# A nanobody against DNA polymerase III subunit beta

A phenylalanine on a helix of the target, DNA polymerase III subunit beta from Pseudomonadota, met both the framework and CDR2 of the starting nanobody. Acidic residues on the same helical stretch faced CDR1 and CDR3.

Target sequence: MLHGDKERELEIKAMLRRQLQKAGPMLLGHKVFLFGSRAMGDAGPRSDFDVGVFGGEPLPLRDYFAIEDMLDALPTLYKIDWVDFNRVSPEFREWAMKQIEFLYE

Starting nanobody: EVQLVESGGGLVQAGGSLRLSCAASGSFSSDRTLRWYRQAPGKQRELVASINSYGIPLYVDSVKGRFTISRDNAENTLYLQMNSLKPEDTAVYYCWDYYSDYGRRAYWGQGTQVTVSS

This is the structural model for those sequences.
């Protein structure tokens, strides 16, 4: 990964962390993390930012979509995926959670 | 610029089925989340279903088990299969594509009318 690509990645992560702090009241009892290629270290410069949320229960759908809108409002051209790990298959969860980077706890 | 065109609406009796389609004039804006919304007369536009880039669908409780959202990236088309239709499903249905750039924009279709008679 080129030096400028790493700086850009760090900038996007900082944006994500700041936005998730604003969403804190909706995230009570949940953790948010980066998964996929960005977390596994095999991302290309244009790879998506895959963001997952997991807690004792699924987010209420109203909160899930409100947070999705907040993430989509970030001033970036990178695609940000938003996934509730309480609503995915056990196989997907097992694969994705092998390597994660926490963004909000 | 992307134009979204919904089709497949119509008049159907309660218990019937309809399949809505949404075609994009270009590509959908990346492989991002796509959504169906609906708006009944005198009510606010409400989310119905979404499908993300991993193909994971989400549904509001009122349609869960009756509606199925799907996408065909090769055909650049979003679908909503609506089964066991009820009069309260009567609304104009809109597809929605999120366009992420600085300034953040969303694309809406013109809508397709679904009318469910009792």
């Amino acid at each position: 990964m080129l030096h400028g690509d790493k700086e850009r990645e760090l900038e996007i992560k900082a944006m994500l962390r700041r936005q998730l702090q604003k969403a804190g009241p909706m995230l009570l009892g949940h953790k948010v993390f980066l998964f996929g290629s960005r977390a596994m270290g095999d991302a290309g410069p244009r790879s998506d930012f895959d963001v997952g949320v997991f807690g004792g229960e699924p987010l209420p759908l109203r909160d899930y979509f409100a947070i999705e809108d907040m993430l989509d409002a970030l001033p970036t051209l990178y695609k940000i995926d938003w996934v509730d790990f309480n609503r995915v298959s056990p196989e997907f969860r097992e694969w994705a959670m092998k390597q994660i980077e926490f963004l909000y706890e | 610029e992307v134009q979204l065109v919904e089709s497949g609406g119509g008049l159907v009796q309660a218990g019937g089925s309809l399949r809505l389609s949404c075609a994009a004039s270009g590509s959908f804006s990346s492989d991002r989340t796509l959504r169906w919304y609906r708006q009944a007369p005198g009510k606010q536009r409400e989310l119905v279903a979404s499908i993300n880039s991993y193909g994971i669908p989400l549904y509001v409780d009122s349609v869960k088990g009756r509606f199925t959202i799907s996408r065909d990236n090769a055909e650049n088309t979003l679908y909503l299969q609506m089964n066991s239709l009820k009069p309260e499903d009567t609304a104009v249905y809109y597809c929605w594509d999120y366009y992420s750039d600085y300034g953040r924009r969303a694309y809406w279709g013109q809508g397709t009318q679904v009318t469910v008679s009792s």

All structures were modeled, and every statement about binding is a prediction drawn from them, not a measurement. Numbering runs sequentially along each chain, without an antibody scheme. Mutations always refer to the binder.

## The acidic helix and neighboring loops

Round 1 paired R32N with R104K and was predicted to bind better. Binder R104 had hydrogen-bonded to the backbone of target D72, whereas lysine also reached the backbone of L74 and T76, plausibly because its compact ammonium group fits among carbonyls. Binder N32 largely gave up arginine's contact with target K79, and binder I56 gained one with target V88. Both mutations were carried forward, their separate effects unknown.

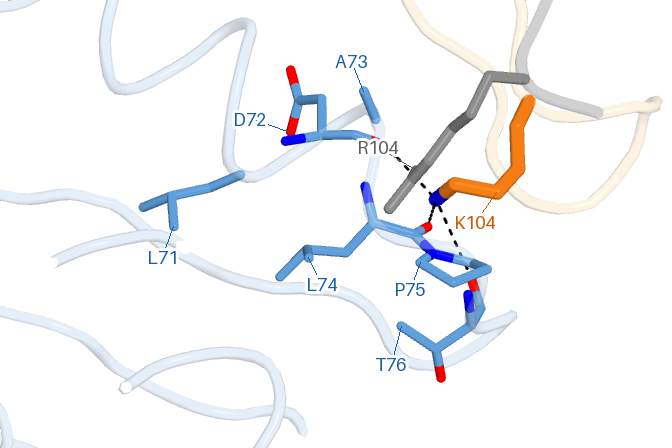
R104K beside target D72, L74 and T76, with the old side chain gray, the new one orange and target residues blue. Dashes in these pictures mark polar contacts in a single prediction; the discussion ignores those that don't recur across predictions.

Round 2 tried S50H, S53N and S100D, and ranked far worse than the best design so far. Binder S50 had rested against target F65, and binder S53 had hydrogen-bonded to target D81, while S100 was peripheral. Larger residues may have crowded CDR2, but the variant could not be placed reliably.

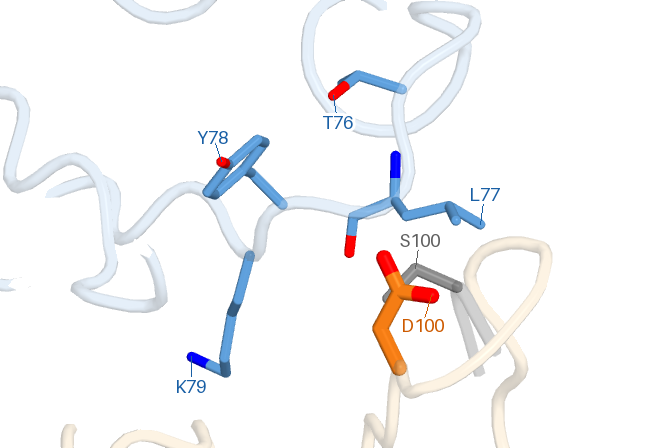
S100D near target L77 and K79.

I56E and Y59I, in round 3, brought a large predicted loss and no dependable binding geometry. Binder I56 had lain against target V88, a nonpolar neighbor probably ill suited to glutamate. Binder Y59 had only grazed target L61.

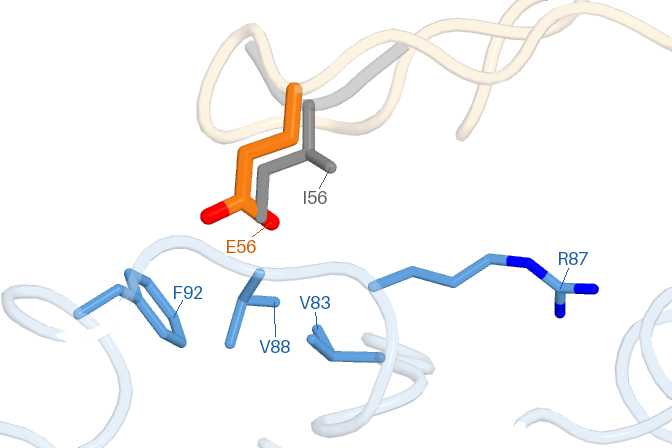
I56E overlaid on the earlier pose, near target V88 and F92.

Round 4 combined R35A, Y54A and K104M, which were expected to reduce affinity sharply. They removed the groups behind binder R35's salt bridges to target E68 and D69, Y54's packing among target F35, D50, D81, V83 and F92, and K104's hydrogen bonds to the target backbone. Any of these losses could explain the uncertain complex.

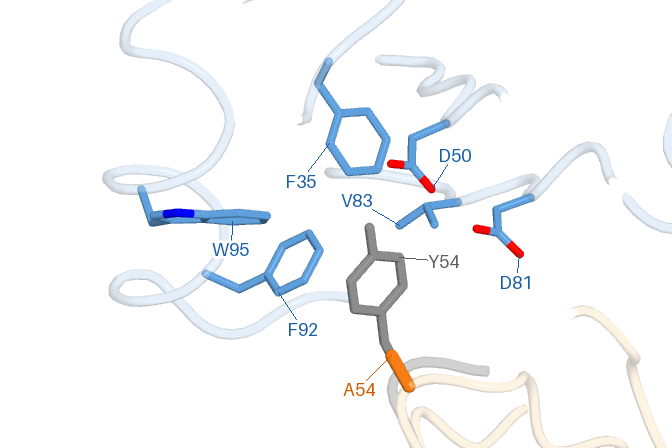
Y54A overlaid on the earlier pose, among target F35, D50, V83 and F92.

## The edges of CDR1 and CDR3

With S29E, D31N and S50I, round 5 was predicted to bind far worse. Binder S29 had hydrogen-bonded to target K79, and binder D31 had sat near the like-charged target D48. Any relief from neutralizing D31 was apparently outweighed, perhaps by the new acid at 29 or the bulk at 50, and no clear pose emerged.

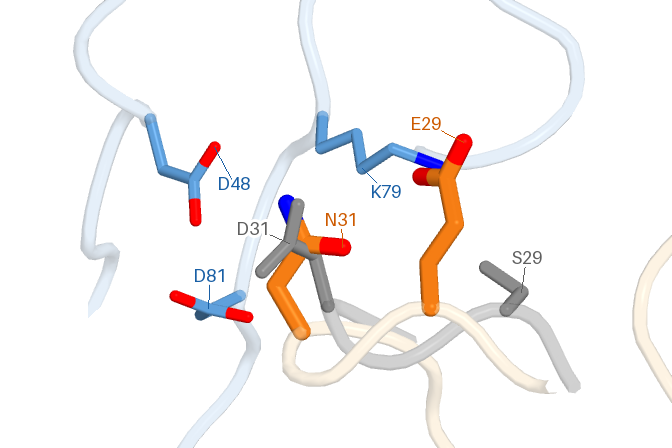
D31N and S29E overlaid on the earlier pose, near target D48 and K79.

Round 6, W96H with D101E, ranked far worse and left the nanobody's placement in doubt. The original residues had only brushed target D72 and L77, respectively, so the contacts do not explain this result.

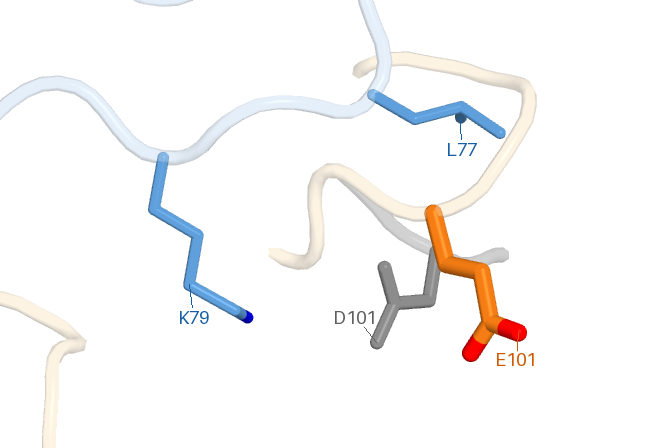
D101E overlaid on the earlier pose, beside target L77 and K79.

D31W, R35H and K104V produced a large predicted loss in round 7. No trustworthy complex was modeled, but short, mostly neutral histidine would be unlikely to keep the salt bridges to target E68 and D69. Valine's side chain cannot donate lysine's hydrogen bonds.

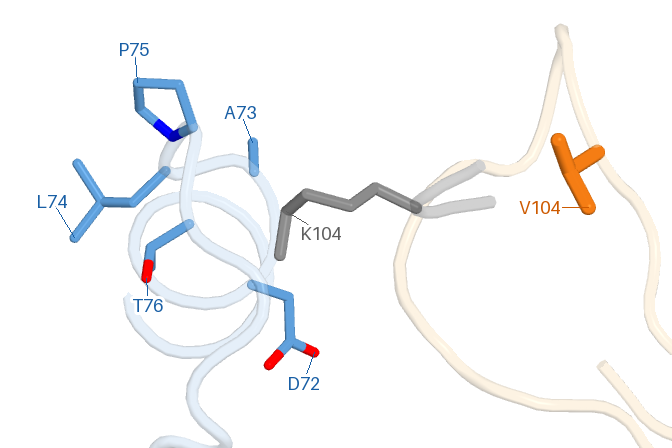
K104V overlaid on the earlier pose, near target D72, L74 and T76.

## The aromatic patches and nearby acids

Round 8 introduced D31N, Y54R and Y98M and was predicted to bind much worse, with an unresolved orientation. Binder Y54 had packed against target F35 and F92 while hydrogen-bonding to D50, and binder Y98 had bonded to the backbone of target D72. Arginine might complement the nearby acids, but probably could not replace the ring's packing.

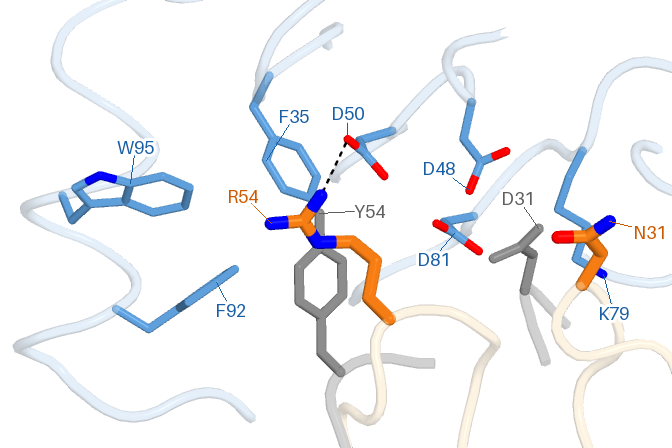
Y54R and D31N near target F35, D48, D50 and F92.

In round 9, R35K, L58V and S100A ranked far worse. Although chemically mild, they shortened both the binder's cation facing target E68 and D69 and its nonpolar contact with target Y64, F65 and R87. Lost reach is a possible cause, with no firm pose to confirm it.

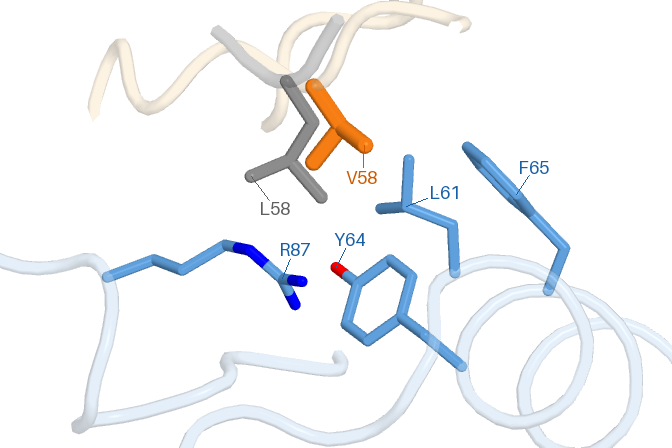
L58V beside target Y64, F65 and R87.

S29K, S50N and Y54Q followed in round 10 and were expected to reduce affinity greatly. Lysine put a positive charge where serine had bonded to target K79, and glutamine removed the ring beside target F35 and F92. Either could have contributed, though the new contacts were uncertain.

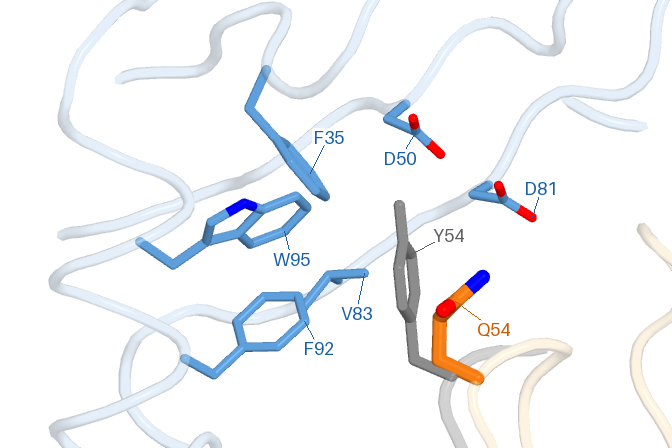
Y54Q overlaid on the earlier pose, among target F35, D50 and F92.

Round 11 made R35Y, S53Y and Y98N, for a large predicted loss. The original residues had formed polar links to target E68 and D69, D81, and D72, respectively. Losing a charge while resizing the hydrogen-bonding groups may explain why no convincing arrangement appeared.

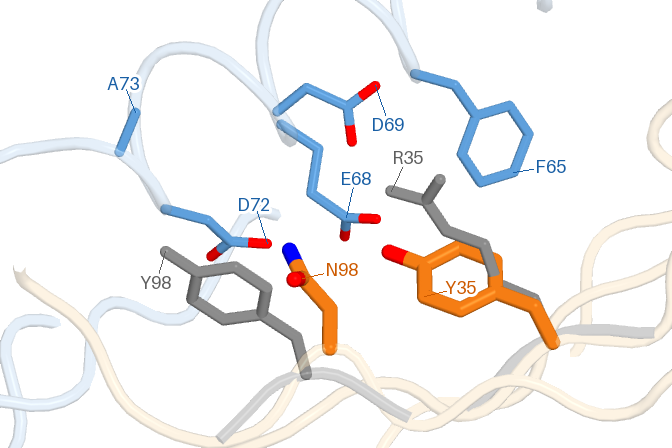
R35Y and Y98N overlaid on the earlier pose, near target E68, D69 and D72.

The round 12 variant, carrying S50D, L58Y and Y98N, was predicted to bind far worse and could not be positioned with confidence. Binder S50 and L58 had both touched target F65, whose ring may accommodate neither a carboxylate nor extra bulk. Binder N98 may also have fallen short of target D72.

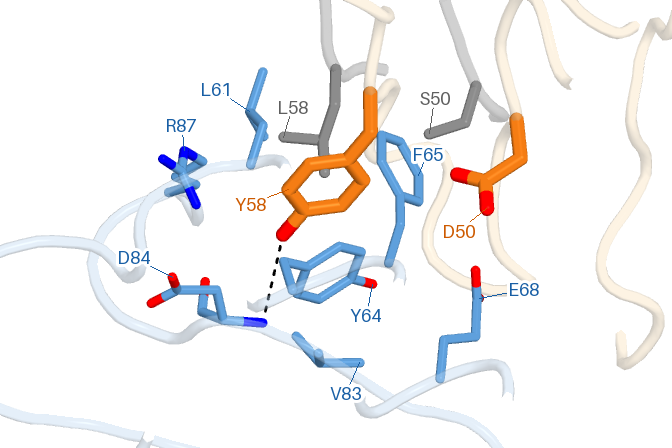
L58Y and S50D around target Y64, F65 and E68.

Round 13 combined D31T, L58Y and S100D and ranked far worse, again without a reliable pose. Tyrosine may have overfilled leucine's place against target Y64, F65 and R87. However, S100D had also appeared in round 2, and D31T altered a contact with target K79, so the cause stayed open.

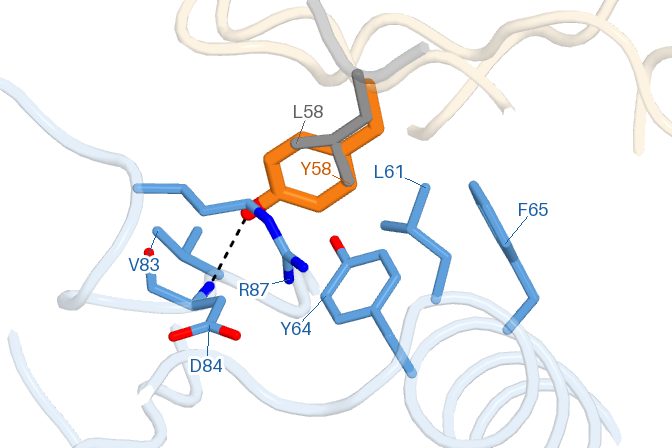
L58Y beside target Y64, F65 and R87.

L58V and Y59L gave a predicted loss in round 14. Binder V58 still touched target Y64 and F65 but no longer reached R87, and binder Y54 lost contact with target V83. Position 59 stayed at the fringe of target L61, suggesting that the shorter side chain at 58 mattered more.

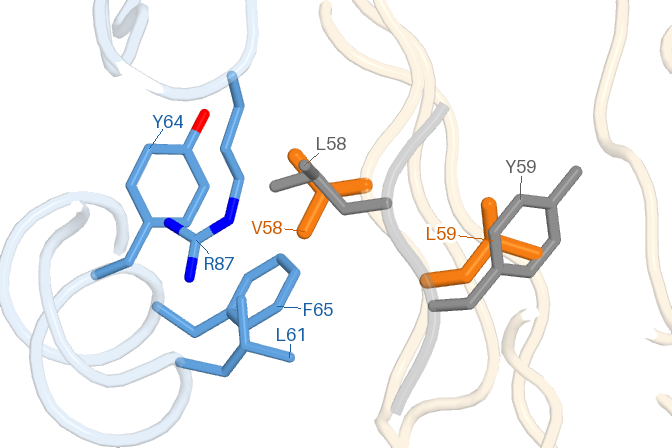
L58V and Y59L near target L61, Y64, F65 and R87.

## The pocket around target F35 and F92

Round 15 brought T33D, S50R and Y54N, which were expected to reduce affinity substantially. Binder T33 had hydrogen-bonded to target E68, which aspartate would probably repel. The variant also added bulk beside target F65 and took the ring out of the pocket, and its geometry remained unsettled.

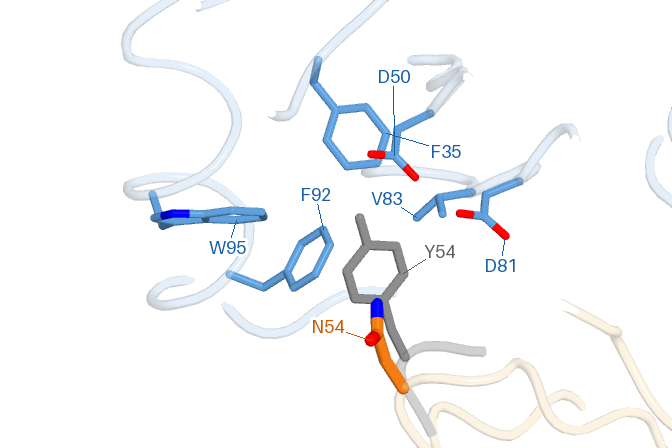
Y54N overlaid on the earlier pose, among target F35, D50 and F92.

R35H and Y54I ranked far worse in round 16, yielding no credible complex. Isoleucine is nonpolar but lacks tyrosine's flat surface for packing against target F35 and F92, while histidine probably gave up the salt bridges to the acidic helix.

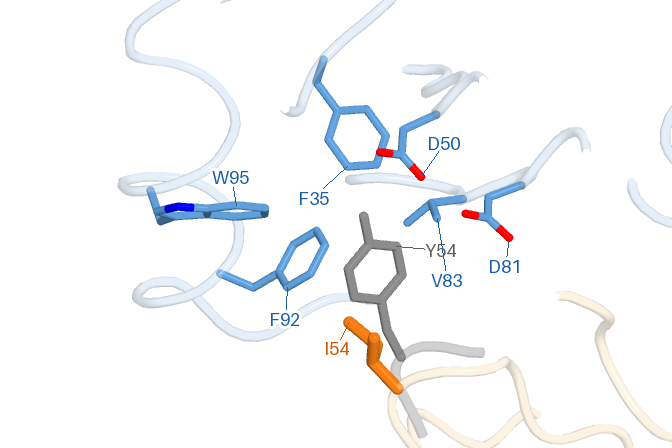
Y54I overlaid on the earlier pose, among target F35, V83 and F92.

Round 17 brought D31S, T33N and Y54F, which were expected to enhance affinity. Binder F54 kept all of tyrosine's packing partners without the hydrogen bond to target D50, so the hydroxyl appeared dispensable. Binder S31 still touched target K79 but no longer set a negative charge near D48. Binder N33 kept the hydrogen bond to target E68 and added packing against it. No mutation could be credited alone, and all three entered the best design so far.

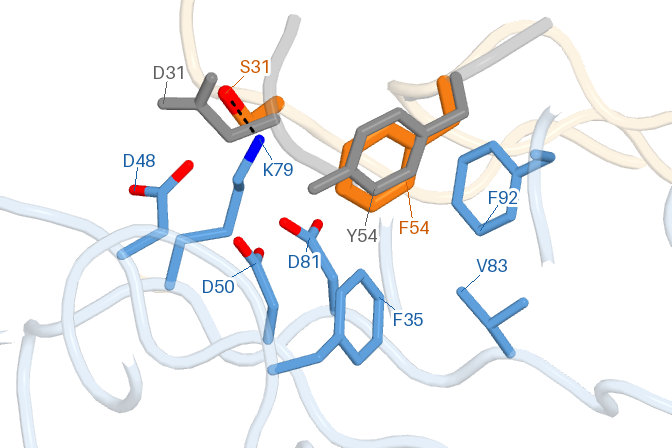
Y54F and D31S near target F35, D48, D50, K79 and F92.

From that design, round 18 tried S31Y, R35K and F54L, with a large predicted loss. Binder Y31 scarcely met target K79, and binder K35 kept the salt bridge to target E68 but not D69. Binder L54 retained only target F35 as a partner. The thinner contacts suggest that lysine lacked arginine's span and leucine the ring's breadth.

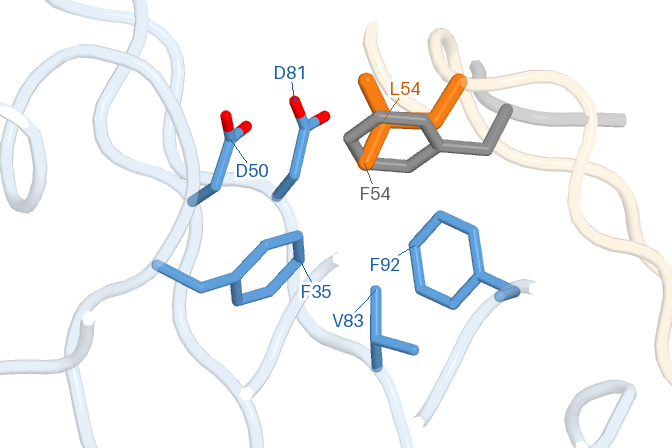
F54L among target F35, D50, D81, V83 and F92.

## The whole interface

The best design overall came from round 17 and carried D31S, R32N, T33N, Y54F and R104K. It ranked far better than the start, and its interface was predicted with moderate confidence.

Final nanobody: EVQLVESGGGLVQAGGSLRLSCAASGSFSSSNNLRWYRQAPGKQRELVASINSFGIPLYVDSVKGRFTISRDNAENTLYLQMNSLKPEDTAVYYCWDYYSDYGKRAYWGQGTQVTVSS

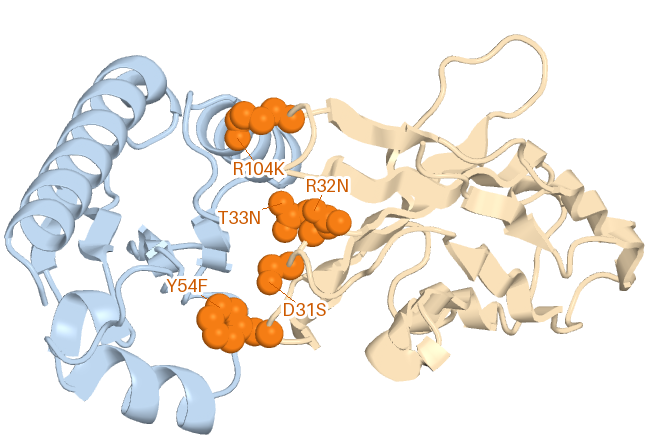
The final complex, with the target pale blue, the binder pale orange and side chains that differ from the start as orange spheres.

Because mutations always came in groups, the preferences at each position are inferences. The predictions favor an aromatic ring at binder 54 for the pocket lined by target F35, V83 and F92, and arginine at binder 35 to span target E68 and D69. Around target F65, they favor leucine at binder 58 and a small serine at 50, alongside the unvaried framework L47. Binder Y98 and K104 suit the target backbone from D72 to T76 as hydrogen-bond donors. Neutral polar residues at binder 31, 33 and 53 and a nonpolar one at 56 complete the surface.

The predictions argue against nonaromatic residues at binder 54, replacing R35, enlarging S50, resizing L58, removing the donors at 98 and 104, or placing acids beside target D48 and E68.